A minibinder against a fungal heme haloperoxidase domain

The starting design was a helical minibinder of 65 residues, set against a heme haloperoxidase family protein from Venturiales. All structures and outcomes here came from computation, and none was measured.

Target sequence: MATPEGHPEIDWDNWKPAGPGDVRSPCPAINALANHGILPHDGKNITKAMAVKALTSALHLDATTASVFAWGGVAANPNAEEHNFDLNHVDKHGWIEHDVSLSREDIAFGSNSEFNKERWAEVWKIYKEGALTEGGASGVGPEETNWKSASKARYFRVKQSKERHEAAGKEFGYGIKEVILSYGESALFLNMLGKDGAAPLEWVRILFEEERWPYKEGWRPPKIVDQSMMRHVITKLMEANEDKAEEAVLVGLGTVRALEAAVASLIKVSSPSYCSVM

Starting design: MTLEELFKSSGNEKNARKLIKLIKKGQDEEADELIKSMAKKGLSPSDRANVFAIAFIYLIFFGDD

Structure prediction before any mutation:
């Protein structure tokens, strides 16, 4: 039955992890949809229509954004004549998966797709410690994320990846696309699980570690996640980034001003200019 | 250098804009034909998916009209 908003009822209590022969993607949010059976549990033969329905009905993404993602999956299928995809088709570098992710290893050192306990534990530690030490100063509780801890966790992976590539004698590719994907990853889950930079830490743990949407713990999908919400969170993460100068050099833009200008162009399109309100 | 300037310098902006237009109009057959055309031209699955990643980033960060 549809809700008052027209979304079909979803049995969020239906959940199980991937079993033998099942496939998953580099994205915990999408994997959780398969674990809930909102996408096929085996992760296979996902049509464009199925992916769009899952993303719009369960996560309240707008239809155009959901369609672009769904067609991206179809495009990633090695067999271009098929009109579907499997979740592991989207684990190609440069699509959904990316280096410096919060929970996956860099492609040079291991699986860019599979959950990495060690990489995640380091990120999780920053979130937990930041909630205890930074939360009071940020005006949020000690069991929630905040702008400062989220910004630190994001950049920790960037810095760690750089150091690991250098130690291994490997080239570290980190340009503006990678910056966007890094910020986008954090902005997406903060908007999905929280509000104004404050997401319950337990919900974040459940999504990343269990690949489950924490509906029974009280989470509800936001009414909509749109471009304005994404740009807002990215702006706040950038403002909280104490390492912007280092990152600007690393990305090849050379200055904090150039990095900020590149990110600031993200808030321009359908919103009031930040320049005119700042 | 702005993000828009980086997109234009990459050479993927034209395909991303074309794709978004097709999808917004619900032209599924044309979107599918674009994927097949890219495959015929020798683009790998990763290269094909990257066009959609650029479109996704564009929608998220620059919006549409």
């Amino acid at each position: 039955m549809a809700t008052p908003e027209g979304h079909p009822e979803i049995d969020w209590d239906n959940w199980k992890p991937a079993g033998p022969g099942d496939v998953r993607s580099p994205c915990p949010a999408i994997n959780a949809l398969a674990n809930h059976g909102i996408l096929p549990h085996d992760g296979k033969n996902i049509t464009k229509a199925m992916a769009v329905k899952a993303l719009t009905s369960a996560l309240h993404l707008d239809a155009t954004t959901a369609s672009v993602f769904a067609w991206g999956g179809v495009a990633a299928n090695p067999n271009a004549e098929e009109h579907n995809f499997d979740l592991n088709h989207v684990d190609k570098h440069g699509w959904i998966e990316h280096d410096v992710s919060l929970s996956r290893e860099d492609i040079a050192f291991g699986s860019n797709s599979e959950f990495n306990k060690e990489r995640w534990a380091e990120v999780w530690k920053i979130y937990k410690e930041g909630a205890l030490t930074e939360g009071g100063a940020s005006g949020v509780g000690p069991e929630e994320t905040n702008w400062k801890s989220a910004s630190k966790a994001r950049y920790f992976r960037v810095k760690q990846s750089k150091e690991r590539h250098e130690a291994a004698g490997k080239e570290f590719g980190y340009g503006i696309k990678e910056v966007i994907l890094s910020y986008g990853e954090s902005a997406l889950f903060l908007n999905m699980l929280g509000k104004d930079g404050a997401a319950p830490l337990e919900w974040v743990r459940i999504l990343f570690e269990e690949e489950r949407w924490p509906y029974k713990e009280g989470w509800r999908p936001p009414k909509i996640v749109d471009q304005s919400m994404m740009r807002h969170v990215i702006t706040k993460l950038m403002e909280a980034n104490e390492d912007k100068a280092e990152e600007a050099v690393l990305v090849g833009l050379g200055t904090v001003r150039a990095l900020e200008a590149a990110v600031a162009s993200l808030i321009k399109v359908s919103s009031p200019s930040y320049c005119s309100v700042m | 250098m702005t993000l828009e300037e980086l997109f234009k310098s990459s050479g993927n902006e034209k395909n991303a804009r074309k794709l978004i237009k097709l999808i917004k109009k619900g032209q599924d057959e044309e979107a599918d034909e674009l994927i097949k055309s890219m495959a015929k031209k020798g683009l790998s699955p990763s290269d094909r998916a990257n066009v959609f990643a650029i479109a996704f980033i564009y929608l998220i960060f620059f919006g549409d009209d």

The binder's second and third helices gathered around target Trp71. Its fourth helix ran from target Ala75 and Trp95 toward Met230 and Ile234, and its first touched target Ile176 and Ile180. Every change below was made in the binder.

The first variant changed isoleucine 23 to tyrosine, proline 45 to tyrosine, arginine 48 to leucine and phenylalanine 61 to aspartate. By the model, it was far less likely to bind. No reliable pose emerged. Leucine could not reproduce Arg48's hydrogen bonds to the target backbone, and aspartate put charge where Phe61 had met target Ile180, Ile234 and Leu266, but no single change could be blamed.

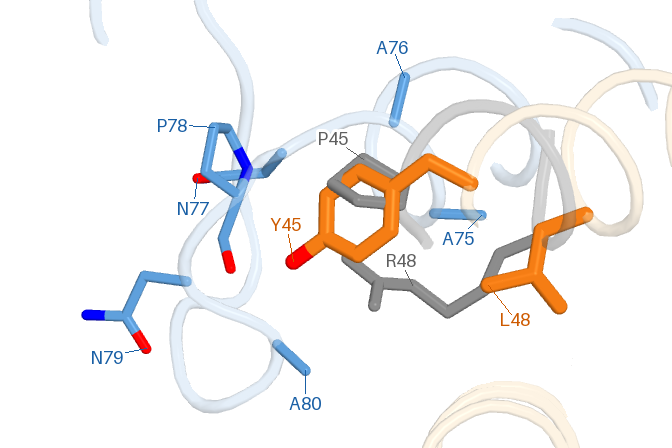
Proline 45 to tyrosine and arginine 48 to leucine, overlaid on the earlier pose near target Ala75 to Ala80, with old side chains gray, new ones orange and target residues blue. Dashes in these pictures mark polar contacts in a single prediction; the description keeps to bonds found in a majority of the models.

Next came leucine 6 to asparagine, alanine 39 to valine, isoleucine 60 to methionine and phenylalanine 61 to glutamate. Predicted binding was about as likely as for the start. Asn6 let go of target Ile176, while Val39, like the alanine, only grazed target Ala80. The pose shifted, bringing Met60 and Glu61 against target Val269, which suggested that the end of the fourth helix could settle in more than one way.

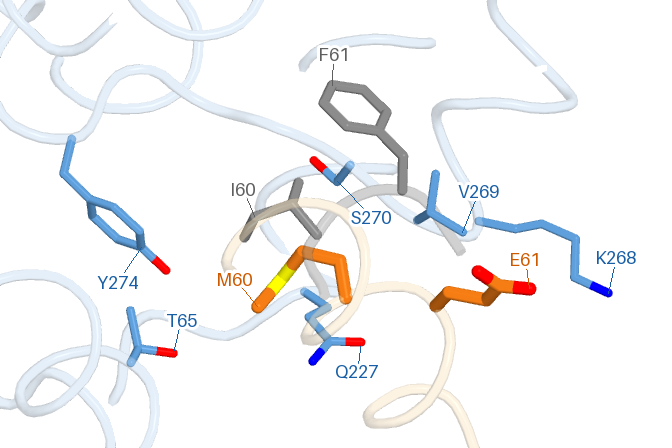
Isoleucine 60 to methionine and phenylalanine 61 to glutamate near target Val269, with the old binder overlaid on the new pose.

Changing isoleucine 23 to serine, in the second helix, made no real difference to the modelled chance of binding. Isoleucine had rested on target Ser67, Val68 and Trp71. Serine instead hydrogen-bonded to Ser67, perhaps offsetting the lost packing.

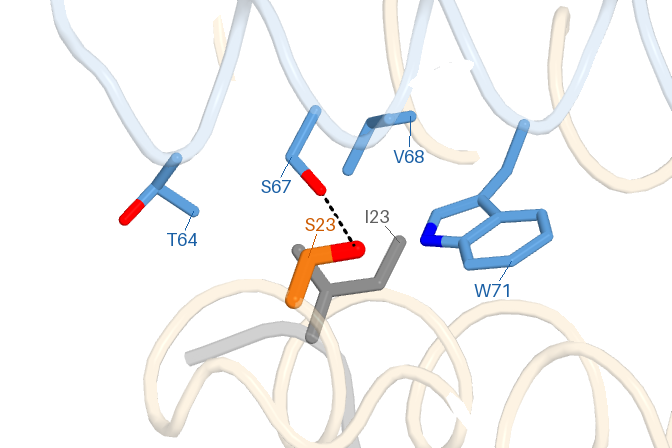
Isoleucine 23 to serine beside target Ser67, Val68 and Trp71.

Phenylalanine 52 to lysine, in the fourth helix, left the design less likely to bind, by the model. The ring had lain among target Trp71, Gly72, Ala75 and Trp95. In a shifted pose, lysine touched Trp95 and hydrogen-bonded to the Ala75 backbone, probably poor compensation for bringing charge into a nonpolar patch.

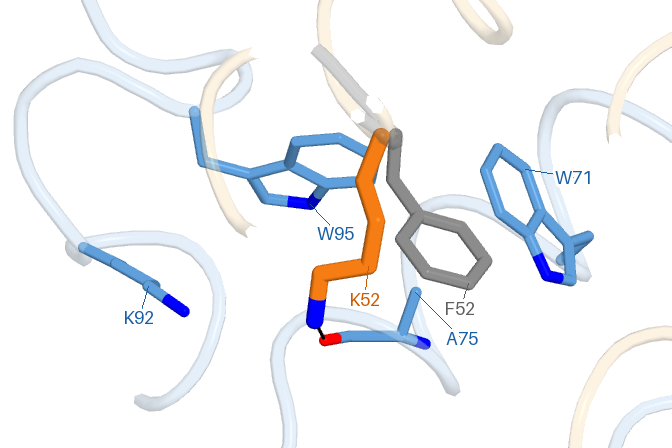
Phenylalanine 52 to lysine near target Trp71, Ala75 and Trp95, with the old binder overlaid on the new pose.

With leucine 6 to methionine, in the first helix, the predicted likelihood of binding held level. Although the pose moved, both side chains leaned on target Ile176, as suited two nonpolar residues of similar size.

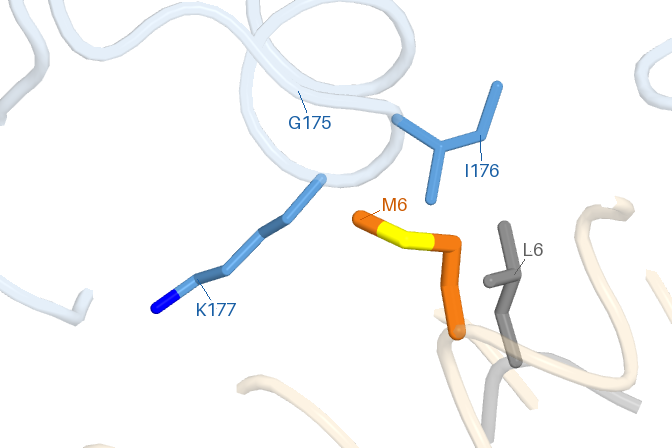
Leucine 6 to methionine beside target Ile176 and Lys177.

Isoleucine 23 to threonine was neither more nor less likely to bind in the model. Threonine, branched like isoleucine, kept target Ser67 and Val68 and exchanged Trp71 for Thr64. Reaching the tryptophan from here seemed optional.

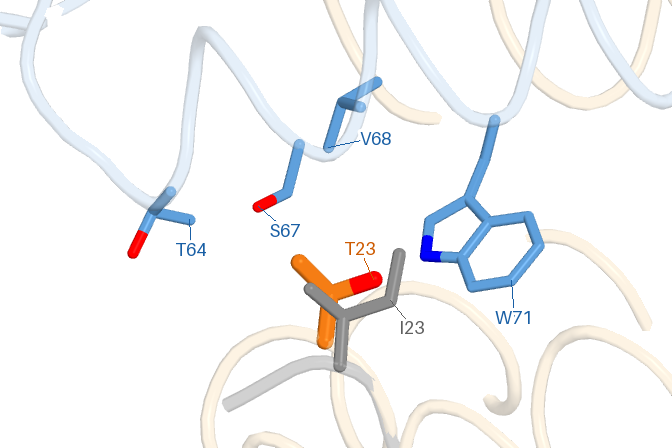
Isoleucine 23 to threonine among target Thr64, Ser67, Val68 and Trp71.

After phenylalanine 52 to arginine, the model found binding far less likely. It gave no dependable pose, and so no new contacts to examine. Together with the lysine result, this implied that the patch between target Trp71 and Trp95 resisted long, positively charged side chains.

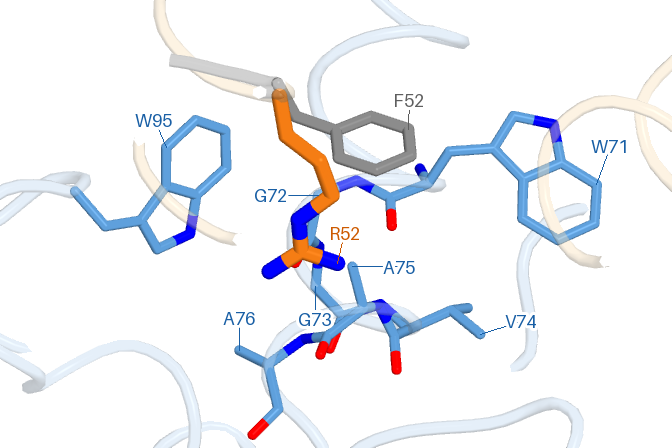
Phenylalanine 52 to arginine, overlaid on the earlier pose near target Trp71, Gly72, Ala75 and Trp95.

Arginine 48 to alanine lowered the predicted chance of binding. From the fourth helix, arginine had lain against target Ala75 and hydrogen-bonded to the backbone of Ala75 and Asn77. Alanine made no lasting contact and the pose shifted, so the arginine had probably anchored the binder where the target helix gave way to a loop.

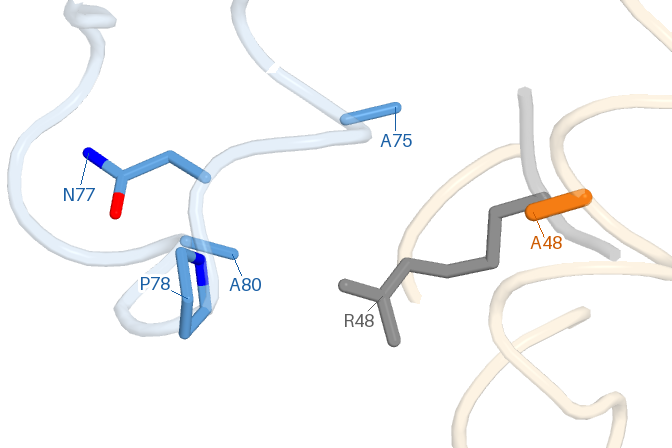
Arginine 48 to alanine near target Ala75, Asn77 and Pro78.

Aspartate 32 to glutamine, in the third helix, made binding more likely by the model, and this variant became the best design so far. Both residues packed against target Trp71 and His83, and glutamine actually lost the hydrogen bond to His83. A longer, neutral side chain may have suited these rings, though the contacts did not explain the gain.

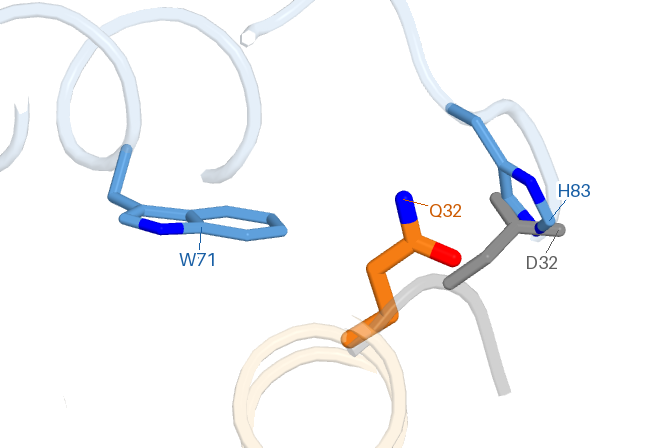
Aspartate 32 to glutamine beside target Trp71 and His83.

Onto that design went isoleucine 23 to leucine, aspartate 28 to glutamine, serine 46 to valine and isoleucine 57 to phenylalanine. The result was predicted to be far less likely to bind. Gln28 replaced a salt bridge to target Lys48 with hydrogen bonds to Lys48 and Trp71, and Val46 lost serine's hydrogen bond to the target His93 backbone. Leu23 gave up target Ser67, while Phe57 added target Leu181. The lost polar pairings were plausible causes, but neither was tested alone.

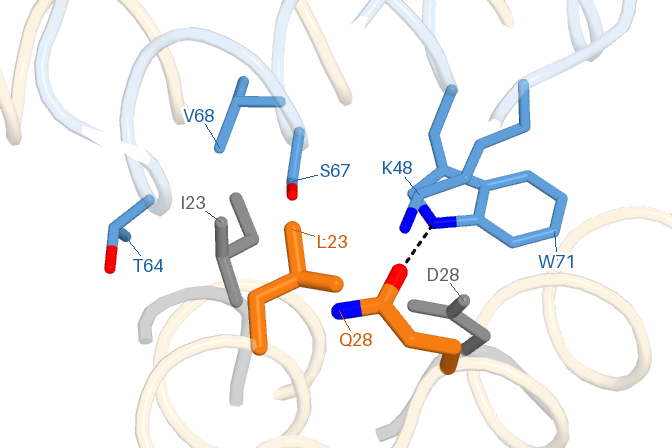
Isoleucine 23 to leucine and aspartate 28 to glutamine near target Lys48, Val68 and Trp71.

Isoleucine 23 to valine left the modelled odds of binding about even with the best design so far. In a shifted pose, valine kept target Val68 and traded Ser67 and Trp71 for Thr64. This position apparently accepted small side chains, polar or not.

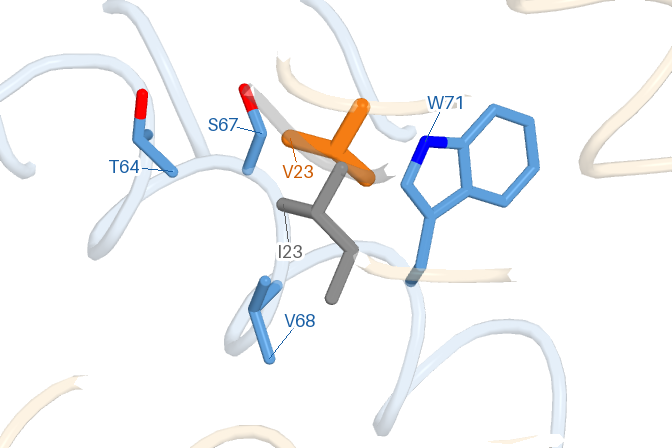
Isoleucine 23 to valine among target Thr64, Ser67, Val68 and Trp71.

For isoleucine 20 to leucine, in the second helix, the model judged binding more likely, and the change was kept alongside Gln32. Isoleucine had only brushed target Thr64, and leucine only brushed Val68, too little to account for the result. The pose shifted, and leucine, which favors helices, may have helped the binder seat itself.

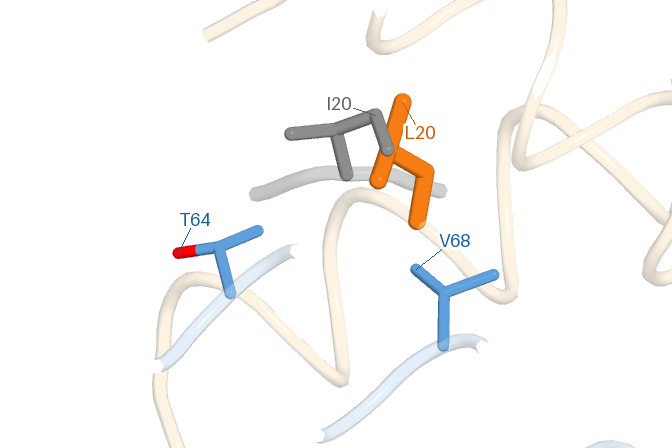
Isoleucine 20 to leucine near target Thr64 and Val68.

The next variant combined leucine 3 to phenylalanine, isoleucine 35 to aspartate, alanine 49 to serine and leucine 59 to asparagine. Its computed chance of binding fell sharply. Phe3 left target Ile176 and Ile180 for Leu266, Asp35 lost target Trp71, and Ser49 touched target Trp95 instead of Ala76. Asn59 swapped packing on target Thr64 and Thr65 for hydrogen bonds to Thr65 and Gln227. Making nonpolar contacts polar may have been costly, though the changes could not be separated.

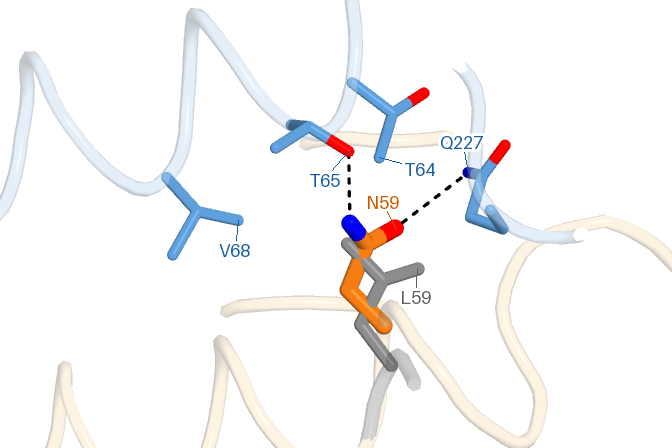
Leucine 59 to asparagine near target Thr64, Thr65 and Gln227.

Phenylalanine 56 to threonine, in the fourth helix, was about as likely to bind as the best design so far, by the model. The ring had rested on target Phe69, whereas threonine merely skimmed Val68, Phe69 and Trp95. That aromatic contact seemed dispensable.

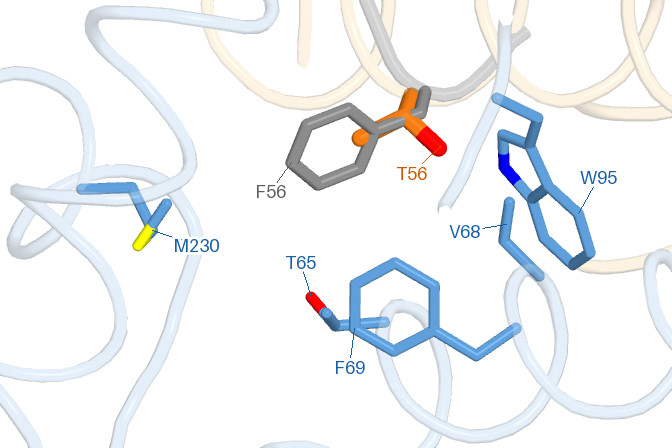
Phenylalanine 56 to threonine near target Val68, Phe69 and Trp95.

Proline 45 to alanine, phenylalanine 52 to valine, alanine 53 to phenylalanine and isoleucine 60 to leucine together left the predicted chance of binding unchanged. Ala45 lost target Pro78, Phe53 reached beyond target Trp95 to Lys177 and Leu181, and Leu60 kept isoleucine's contacts. Val52 lay against target Val68, Trp71, Gly72 and Trp95, suggesting that a smaller nonpolar residue could serve there, at least in this company.

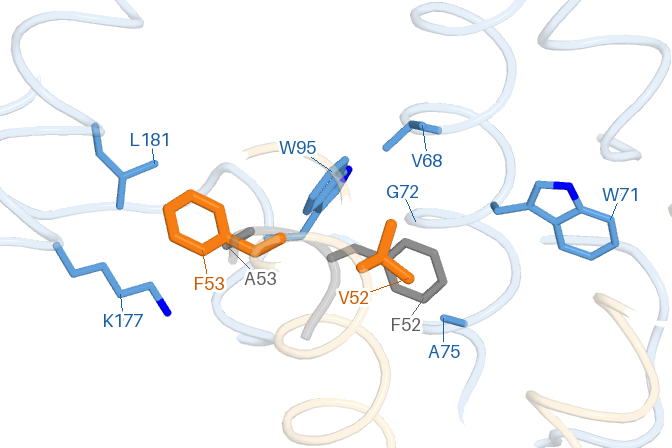
Phenylalanine 52 to valine and alanine 53 to phenylalanine near target Trp71, Trp95, Lys177 and Leu181.

Leucine 6 to methionine, lysine 36 to valine, phenylalanine 52 to valine and isoleucine 60 to leucine gave a design more likely to bind, by the model, and all were kept. Met6 extended past target Ile176 to Thr255 and Ala258. Val36 still touched target Glu81, without lysine's salt bridge. Val52 met target Val68, Gly72 and Trp95, and Leu60 stayed on target Gln227 and Met230. Binder Ala49 and Phe56 also gained contact with Trp95. Better nonpolar packing may have helped, but the credit belonged to the set.

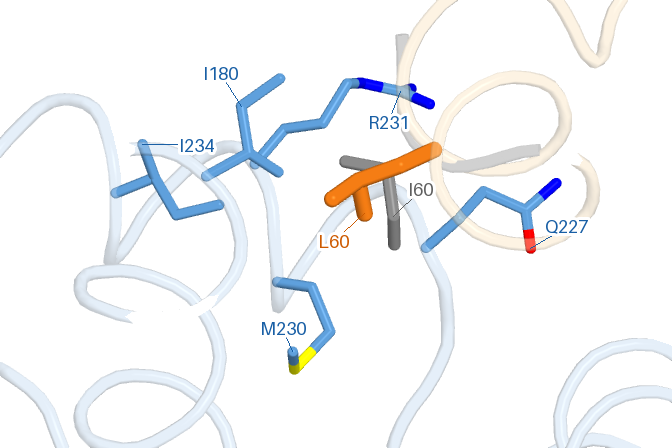
Isoleucine 60 to leucine near target Gln227, Met230 and Arg231.

That variant was the best overall, carrying Met6, Leu20, Gln32, Val36, Val52 and Leu60. It had a confidently modelled interface and was predicted to be far more likely to bind than the start.

Final design: MTLEEMFKSSGNEKNARKLLKLIKKGQDEEAQELIVSMAKKGLSPSDRANVVAIAFIYLLFFGDD

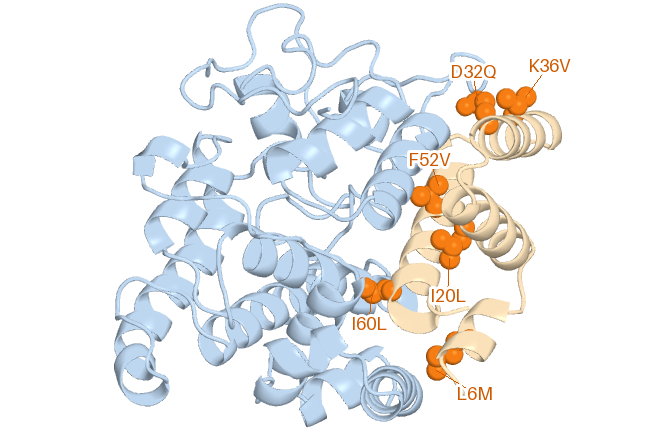
The final complex, with the target pale blue, the binder pale orange and side chains that differ from the start as orange spheres.

For this target, the predictions favored nonpolar cover over Val68, Trp71 and Trp95, with phenylalanine or valine at binder position 52, and Arg48 bonding to the target backbone. They preferred glutamine to aspartate at binder position 32 and leucine to isoleucine at 20. Nonpolar residues of the first helix covered target Ile176, while binder positions 23 and 56 accepted smaller side chains. The clearest things to avoid were lysine or arginine at 52 and alanine at 48. On weaker evidence from combined changes, the predictions also favored keeping binder Asp28 paired with target Lys48, Ser46 able to hydrogen-bond, and positions 35 and 59 nonpolar.